Designing a minibinder against a HicB-like antitoxin protein

The target is a protein from Synergistales that contains a HicB-like antitoxin domain, and the sequence used may cover just one domain. The site spans a helical surface, neighbouring strands and nearby loops.

Target sequence: MKRGKDVRVYPALLSEEGTYVNVRFPDLPGCVTFGEGYADAIVSARDALGGHLLCLEEDRDPLPVPTPVGKLRPEEGEVTVLIDVRLDTLRKEESQKSVSKNVTIPRWLNELALEAHVNFSSTLQEALRERLGV

Starting minibinder, 78 residues: DADRVVLRARVRVNPATGRLTIRNDETGGEVTAERTNDASAPGTWAVFFFTLDGETYELRLPPSLEPDDFLIIVFARR

Predicted starting complex, target first:
Amino acid sequence: MKRGKDVRVYPALLSEEGTYVNVRFPDLPGCVTFGEGYADAIVSARDALGGHLLCLEEDRDPLPVPTPVGKLRPEEGEVTVLIDVRLDTLRKEESQKSVSKNVTIPRWLNELALEAHVNFSSTLQEALRERLGV
Amino acid sequence: DADRVVLRARVRVNPATGRLTIRNDETGGEVTAERTNDASAPGTWAVFFFTLDGETYELRLPPSLEPDDFLIIVFARR
Repeated sequence: MKRGKDVRVYPALLSEEGTYVNVRFPDLPGCVTFGEGYADAIVSARDALGGHLLCLEEDRDPLPVPTPVGKLRPEEGEVTVLIDVRLDTLRKEESQKSVSKNVTIPRWLNELALEAHVNFSSTLQEALRERLGV
Repeated sequence: DADRVVLRARVRVNPATGRLTIRNDETGGEVTAERTNDASAPGTWAVFFFTLDGETYELRLPPSLEPDDFLIIVFARR
């Protein structure tokens, strides 16, 4: 049987402070952000939630069970908003990011490569794919 | 977009002073930051500004956050 998309939903508590709206996730104490107004804060909240959940997975920490909205006890001035992220999509995007590597090569090889207009990044990637069989 | 800068960091709070130690997991860069807004206003979120790895960030923490090691994803605004 086909499964649906890997959608994760957590409640966020939003509170106004001047022109800003602060965001916290009661189930994820370190997951905090803010925006200018509610629309911007919700965009920030989705980004913060997604990043936080990926970090938990990378650390092999369990993802917390979201608190049901009816069980929340918002503080004065806090508004509850449900924030959803597609974790499967986020994993793919993260895996596709390029990283920088510092390498040292012999001067003669560097000079030859520059003379031949070699693209170091693509050359390195091709060699790695070949070695890894991917 | 280009105006929204993301920092994946681990934050440690000094319980005696409220000072943060902020470490970027990707670079290993580390900085400390002091609260910049008036601590005498209870219930107000604590605001920190810091520069790490050449970027300036604003971090807002709720007043109820416990002084333990925790993961923070900071979405800084420039």

Every structure and outcome here is computed, and none has been confirmed by experiment. Each mutant is made from the running best and compared with it, and all mutations are in the binder.

1. What happens to affinity for the target when Asp25→Arg is introduced? Result: Predicted affinity rises. Asp25, in a binder loop, has no lasting contact, whereas arginine rests against target Cys55 and forms salt bridges with target Glu58 and Asp59. A long, positive side chain probably suits this acidic patch better than a short, negative one. This mutant becomes the running best.

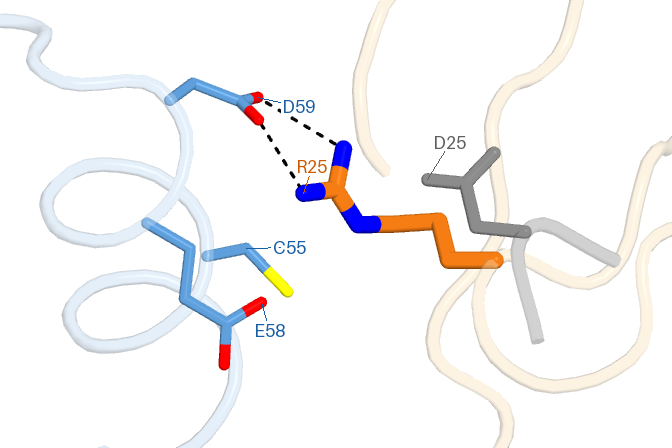
Asp25→Arg, with the old side chain in gray, the new one in orange, and target Cys55, Glu58 and Asp59 in blue. Each close-up shows one of several predicted models, with close polar atoms joined by dashes; the text goes by what most predictions agree on, which may be fewer bonds.

2. What's the verdict on Arg60→Ile, Phe70→Thr and Phe75→Trp? Result: Unfavourable, with far weaker predicted binding. In strand 5, Ile60 keeps target Phe34 but loses arginine's salt bridge to target Glu17 and its packing against Tyr20. In strand 6, Thr70 only grazes target Gly30, and Trp75 trades target Thr33, Ser44 and Asp47 for a faint touch on Phe34. Any of these losses could contribute.

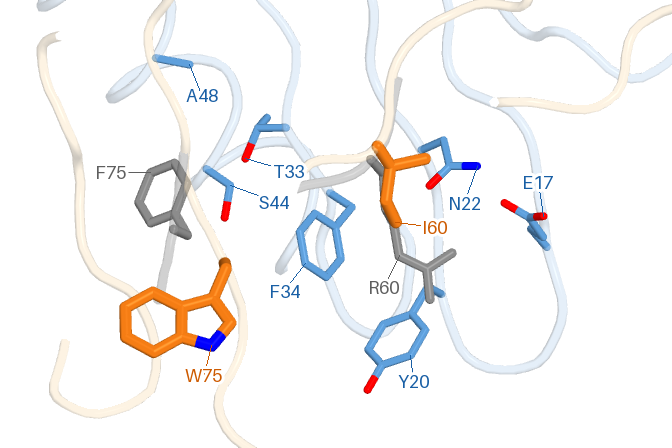
Arg60→Ile and Phe75→Trp, with target Glu17, Tyr20, Thr33, Phe34 and Ser44.

3. Is binding gained or reduced with Gly43→Asp, Leu71→Tyr and Ile73→Val? Result: Neither; predicted binding is about the same. Loop position 43 stays out of steady contact. In strand 6, Tyr71 keeps target Cys55 and exchanges His52 for Leu56 and a hydrogen bond to Asp59, while Val73 keeps target Gly51 but loses Ala48 and His52. Gains and losses may cancel, and the running best stands.

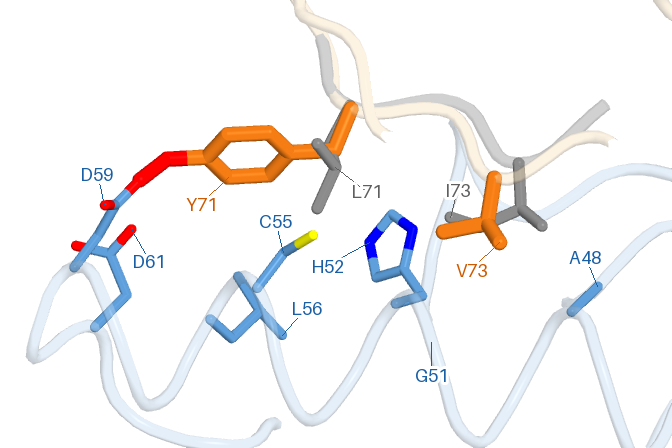
Leu71→Tyr and Ile73→Val, with target Ala48, Gly51, His52, Cys55, Leu56 and Asp59.

4. With Glu58→Trp, Leu65→Glu and Ile73→Ala, does the binder become less sticky? Result: No, it is predicted to be about equally sticky. Trp58, in strand 5, lies against target Tyr20 as well as Phe34. Loop residue 65 lets go of target Pro29, and Ala73 reaches only target Gly51. The larger ring may offset the lost packing. None of these is kept.

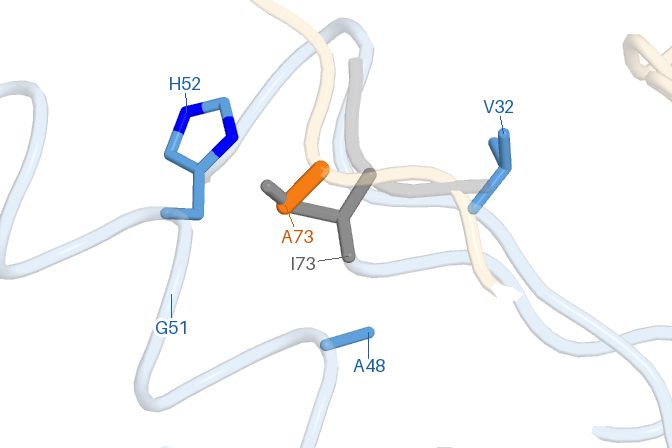
Ile73→Ala, with target Val32, Ala48, Gly51 and His52.

5. Which word fits binding after Ile72→Leu: stronger or weaker? Result: Neither; it is modelled as about equal. This strand 6 side chain moves from target Gly30 and Val32 to His52 and Cys55, apparently swapping one packing surface for a comparable one. Isoleucine stays.

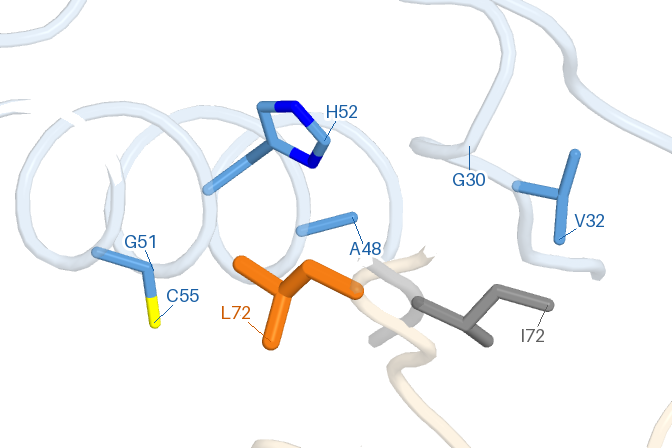
Ile72→Leu, with target Gly30, Val32, His52 and Cys55.

6. Would Ile73→Val alone make the binder worse or better? Result: Neither, by prediction. Isoleucine sits against target Ala48, Gly51 and His52, while valine merely brushes target Val32. The full extent of that helix packing seems dispensable, though the running best keeps isoleucine.

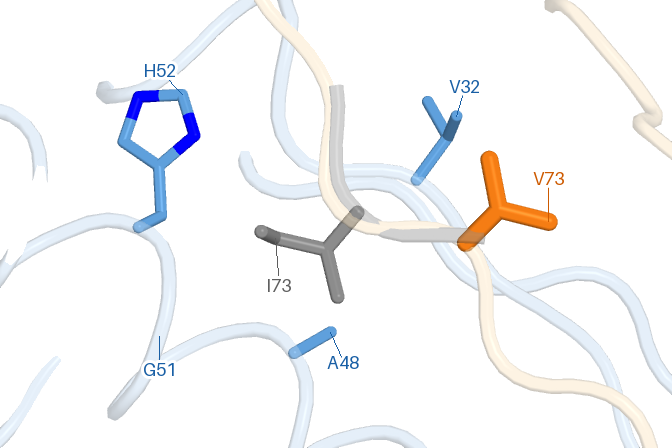
Ile73→Val, with target Val32, Ala48, Gly51 and His52.

7. What happens to affinity with Arg25→Met, Trp45→Gln and Ile73→Thr? Result: Predicted affinity falls sharply. The mutant cannot be placed reliably on the target, so its contacts are unknown. It lacks Arg25's charge, the Trp45 ring that lies on target Asn22, Val23 and Arg24, and a fully nonpolar side chain at 73. The individual effects cannot be separated.

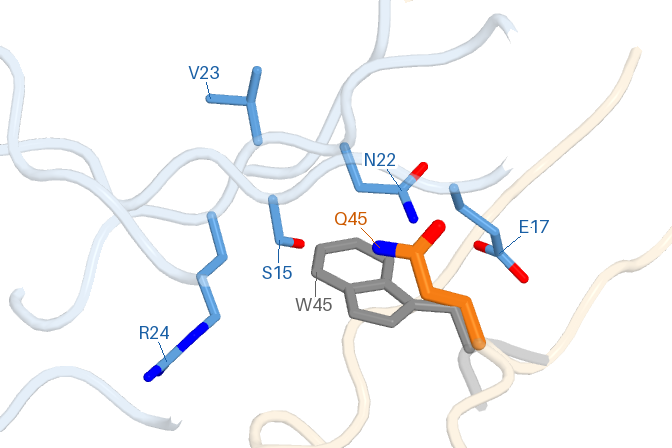
Trp45→Gln, with the mutant laid onto the earlier pose beside target Asn22, Val23 and Arg24.

8. What's the verdict on Arg10→Asn, Arg60→Phe and Arg77→Met? Result: Unfavourable, with weaker computed binding. Binder Arg10 (strand 1) only skims target Asp59, and loop position 77 has no steady partner either way. Phe60 retains target Phe34 but loses Glu17 and Tyr20, as isoleucine does. That points to a role for binder Arg60, although neither mutant isolates it.

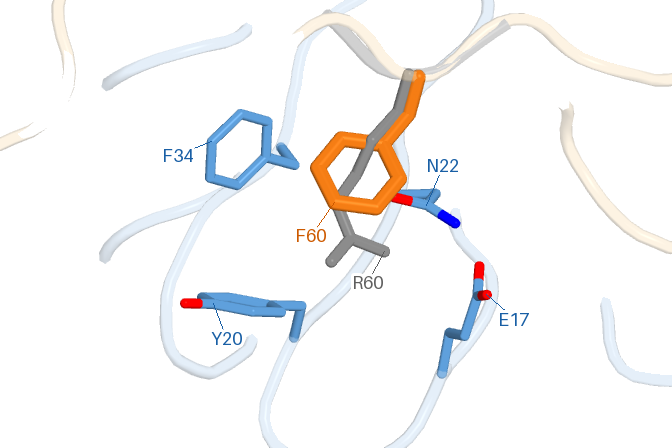
Arg60→Phe, with target Glu17, Tyr20, Asn22 and Phe34.

9. Is binding gained or reduced with Phe70→Ala? Result: Neither; predicted binding is essentially unchanged. Removing the ring ends its contact with target Gly30, which suggests that this contact adds little here. The mutation is not carried forward.

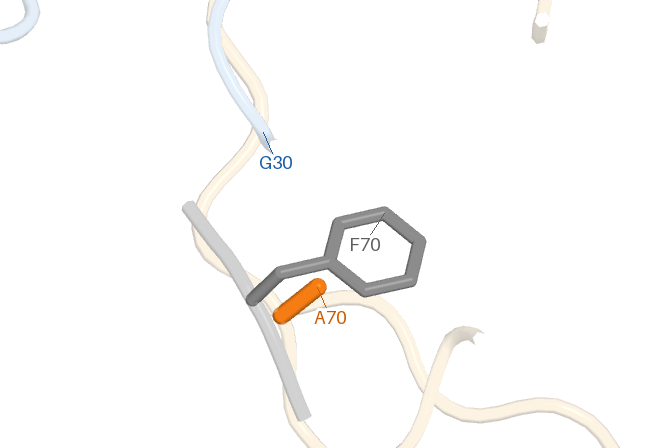
Phe70→Ala, with target Gly30.

10. Does Leu71→Arg make the binder less sticky toward the target? Result: No, it is predicted to be stickier. Leucine leans on target His52 and Cys55, whereas arginine forms salt bridges with target Asp59 and Asp61. Binder Glu26 also pairs with target Lys97. Charge pairing at this acidic end of the helix seems worth more than the lost packing. This mutant becomes the running best.

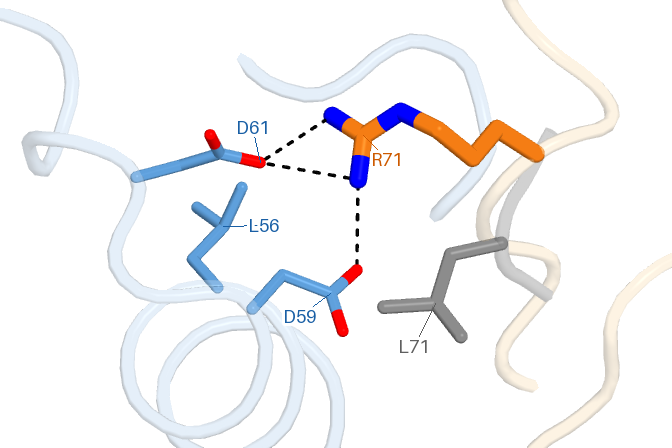
Leu71→Arg, with the old binder laid onto the new pose beside target Leu56, Asp59 and Asp61.

11. Is binding stronger or weaker with Arg78→Pro? Result: Weaker, as modelled. The binder's terminal arginine has only glancing contact with target Asp40 and Ser44, and proline has no steady contact. Packing elsewhere is both gained and lost, so the contacts do not clearly explain the drop.

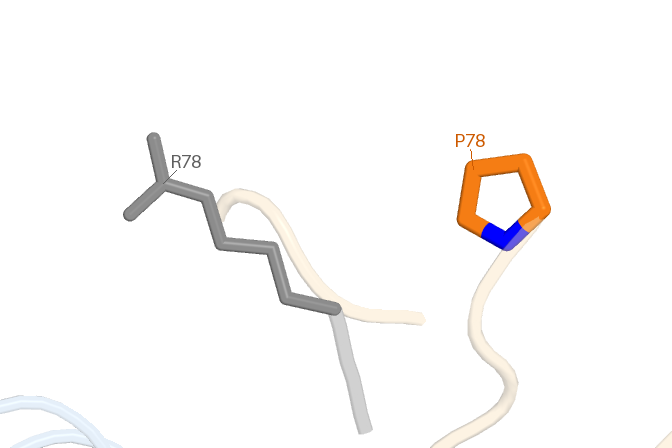
Arg78→Pro, with the old binder laid onto the new pose and no target residue near enough to draw.

12. Would Ala76→Leu make the binder worse or better? Result: Worse, by prediction. This loop alanine nestles against target Ser44, Asp47 and Ala48, with a backbone hydrogen bond to Thr33. Leucine only grazes target Phe34, and binder Val74 loses its backbone hydrogen bonds to target Gly30 and Val32. The extra bulk probably pries the paired backbones apart.

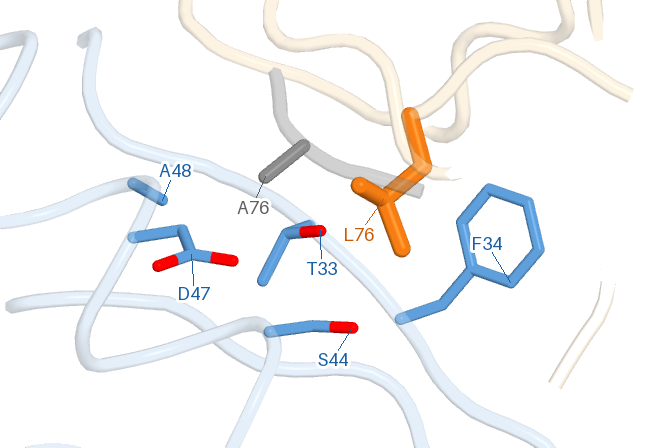
Ala76→Leu, with target Thr33, Phe34, Ser44, Asp47 and Ala48.

13. What happens to affinity when Phe75→Glu is introduced? Result: Predicted affinity falls. The ring's packing against target Thr33 and Phe34 disappears, and the binder shifts. Glutamate hydrogen-bonds to target Ser44 but sits near target Asp47, so repulsion between like charges may add to the cost.

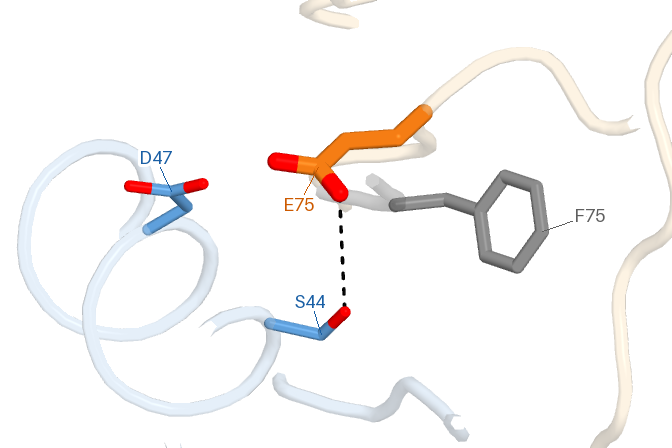
Phe75→Glu, with the old binder laid onto the new pose beside target Ser44 and Asp47.

14. What's the verdict on Val6→Arg, Ile72→Val and Phe75→Arg? Result: Favourable: predicted binding improves. In strand 1, Arg6 adds a salt bridge to the existing contact with target Asp47, despite approaching positive Lys97. Arg75 replaces ring packing with a salt bridge to target Asp40 and hydrogen bonds to Ser44 and the Phe34 backbone. Val72 leaves target His52, Cys55 and Leu56, the pose shifts, and binder Arg4 loses its bridge to target Asp40. The new polar contacts plausibly outweigh the losses, but no single mutation can take the credit. All three enter the running best.

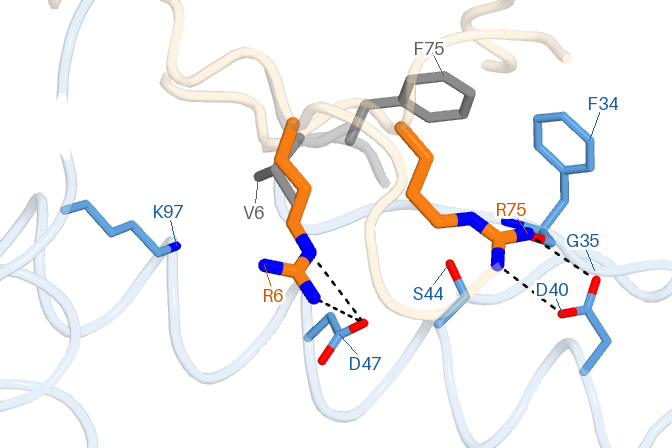
Phe75→Arg and Val6→Arg, with the old binder laid onto the new pose beside target Phe34, Asp40, Ser44, Asp47 and Lys97.

15. Is binding gained or reduced with Arg75→Thr? Result: Reduced, in the prediction. Threonine keeps none of arginine's links to target Phe34, Asp40 and Ser44. As the only mutation, it supports the idea that arginine's reach and charge matter here.

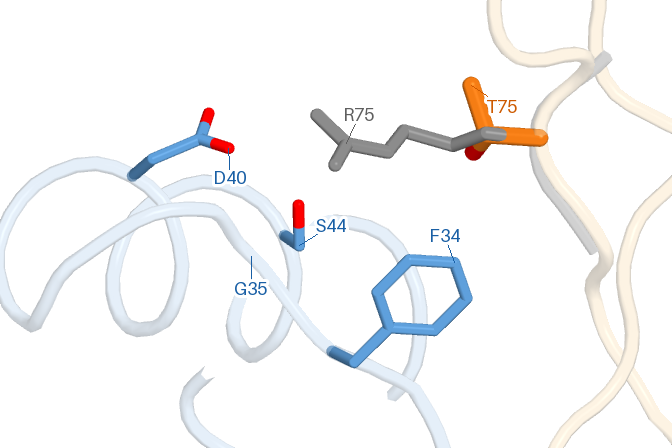
Arg75→Thr, with target Phe34, Gly35, Asp40 and Ser44.

16. With Arg6→Lys, Leu65→Val and Phe70→Ser, does the binder become less sticky? Result: Yes, it is predicted to be far less sticky. Lys6 touches target Asp47 without a salt bridge, Val65 loses target Pro29, and Ser70 loses target Gly30. Binder Pro67 also leaves Pro29, and binder Arg75 loses its bond to the target backbone. Earlier mutants tolerate lost contacts at 65 or 70, so the cause may be position 6 or the combination.

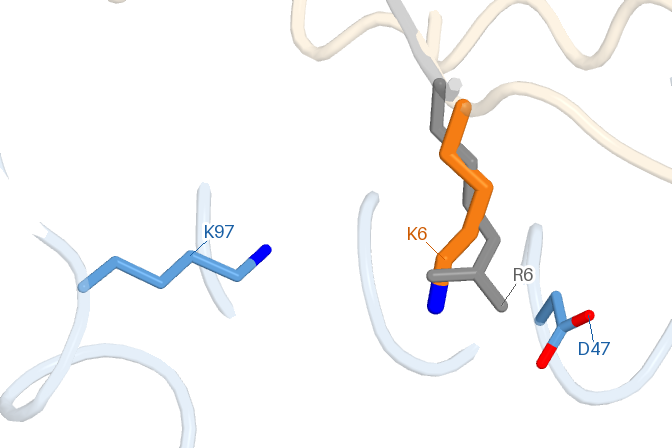
Arg6→Lys, with target Asp47 and Lys97.

17. Is binding stronger or weaker with Glu26→Arg, Leu65→Phe and Arg75→Gly? Result: Much weaker, as computed. Loop residue 26 escapes the like charge of target Glu94 but loses a backbone hydrogen bond to target Lys101. Phe65 still meets target Pro29, while Gly75 gives up all of arginine's contacts. That loss likely contributes, as with threonine, though the other mutations may too.

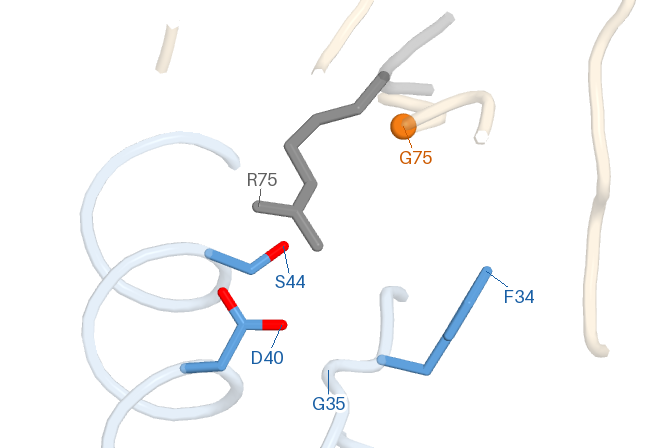
Arg75→Gly, with target Phe34, Gly35, Asp40 and Ser44.

The overall best is mutant 14, which carries Val6→Arg, Asp25→Arg, Leu71→Arg, Ile72→Val and Phe75→Arg. It is predicted to bind far better than the starting design, and its interface is modelled with confidence.

Final sequence: DADRVRLRARVRVNPATGRLTIRNRETGGEVTAERTNDASAPGTWAVFFFTLDGETYELRLPPSLEPDDFRVIVRARR

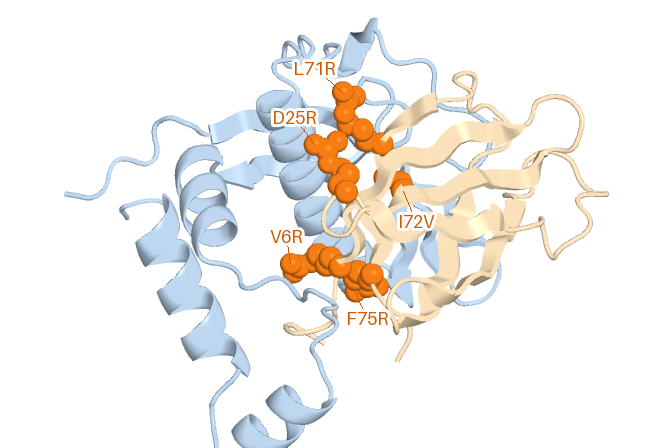
The final complex, with the target pale blue, the binder pale orange, and side chains that differ from the start as orange spheres.

What does this target want from a binder? The predictions favour long, positive side chains facing its acidic residues. Single mutations support binder Arg25 against target Glu58 and Asp59, Arg71 against target Asp59 and Asp61, and Arg75 against target Asp40 and Ser44. Binder Arg6 and Arg60, paired with target Asp47 and Glu17 respectively, also look useful, though only combined mutations test them.

Around these charges, the favoured design lays Trp45 across the target's strands and keeps a small residue at 76. Packing at binder positions 70, 72 and 73 is more forgiving, accepting alanine, leucine and valine respectively, one at a time. The predictions argue against acidic residues at 25 or 75, shortening Arg75, added bulk at 76 and proline at 78, and they suggest caution in removing several contacts at once.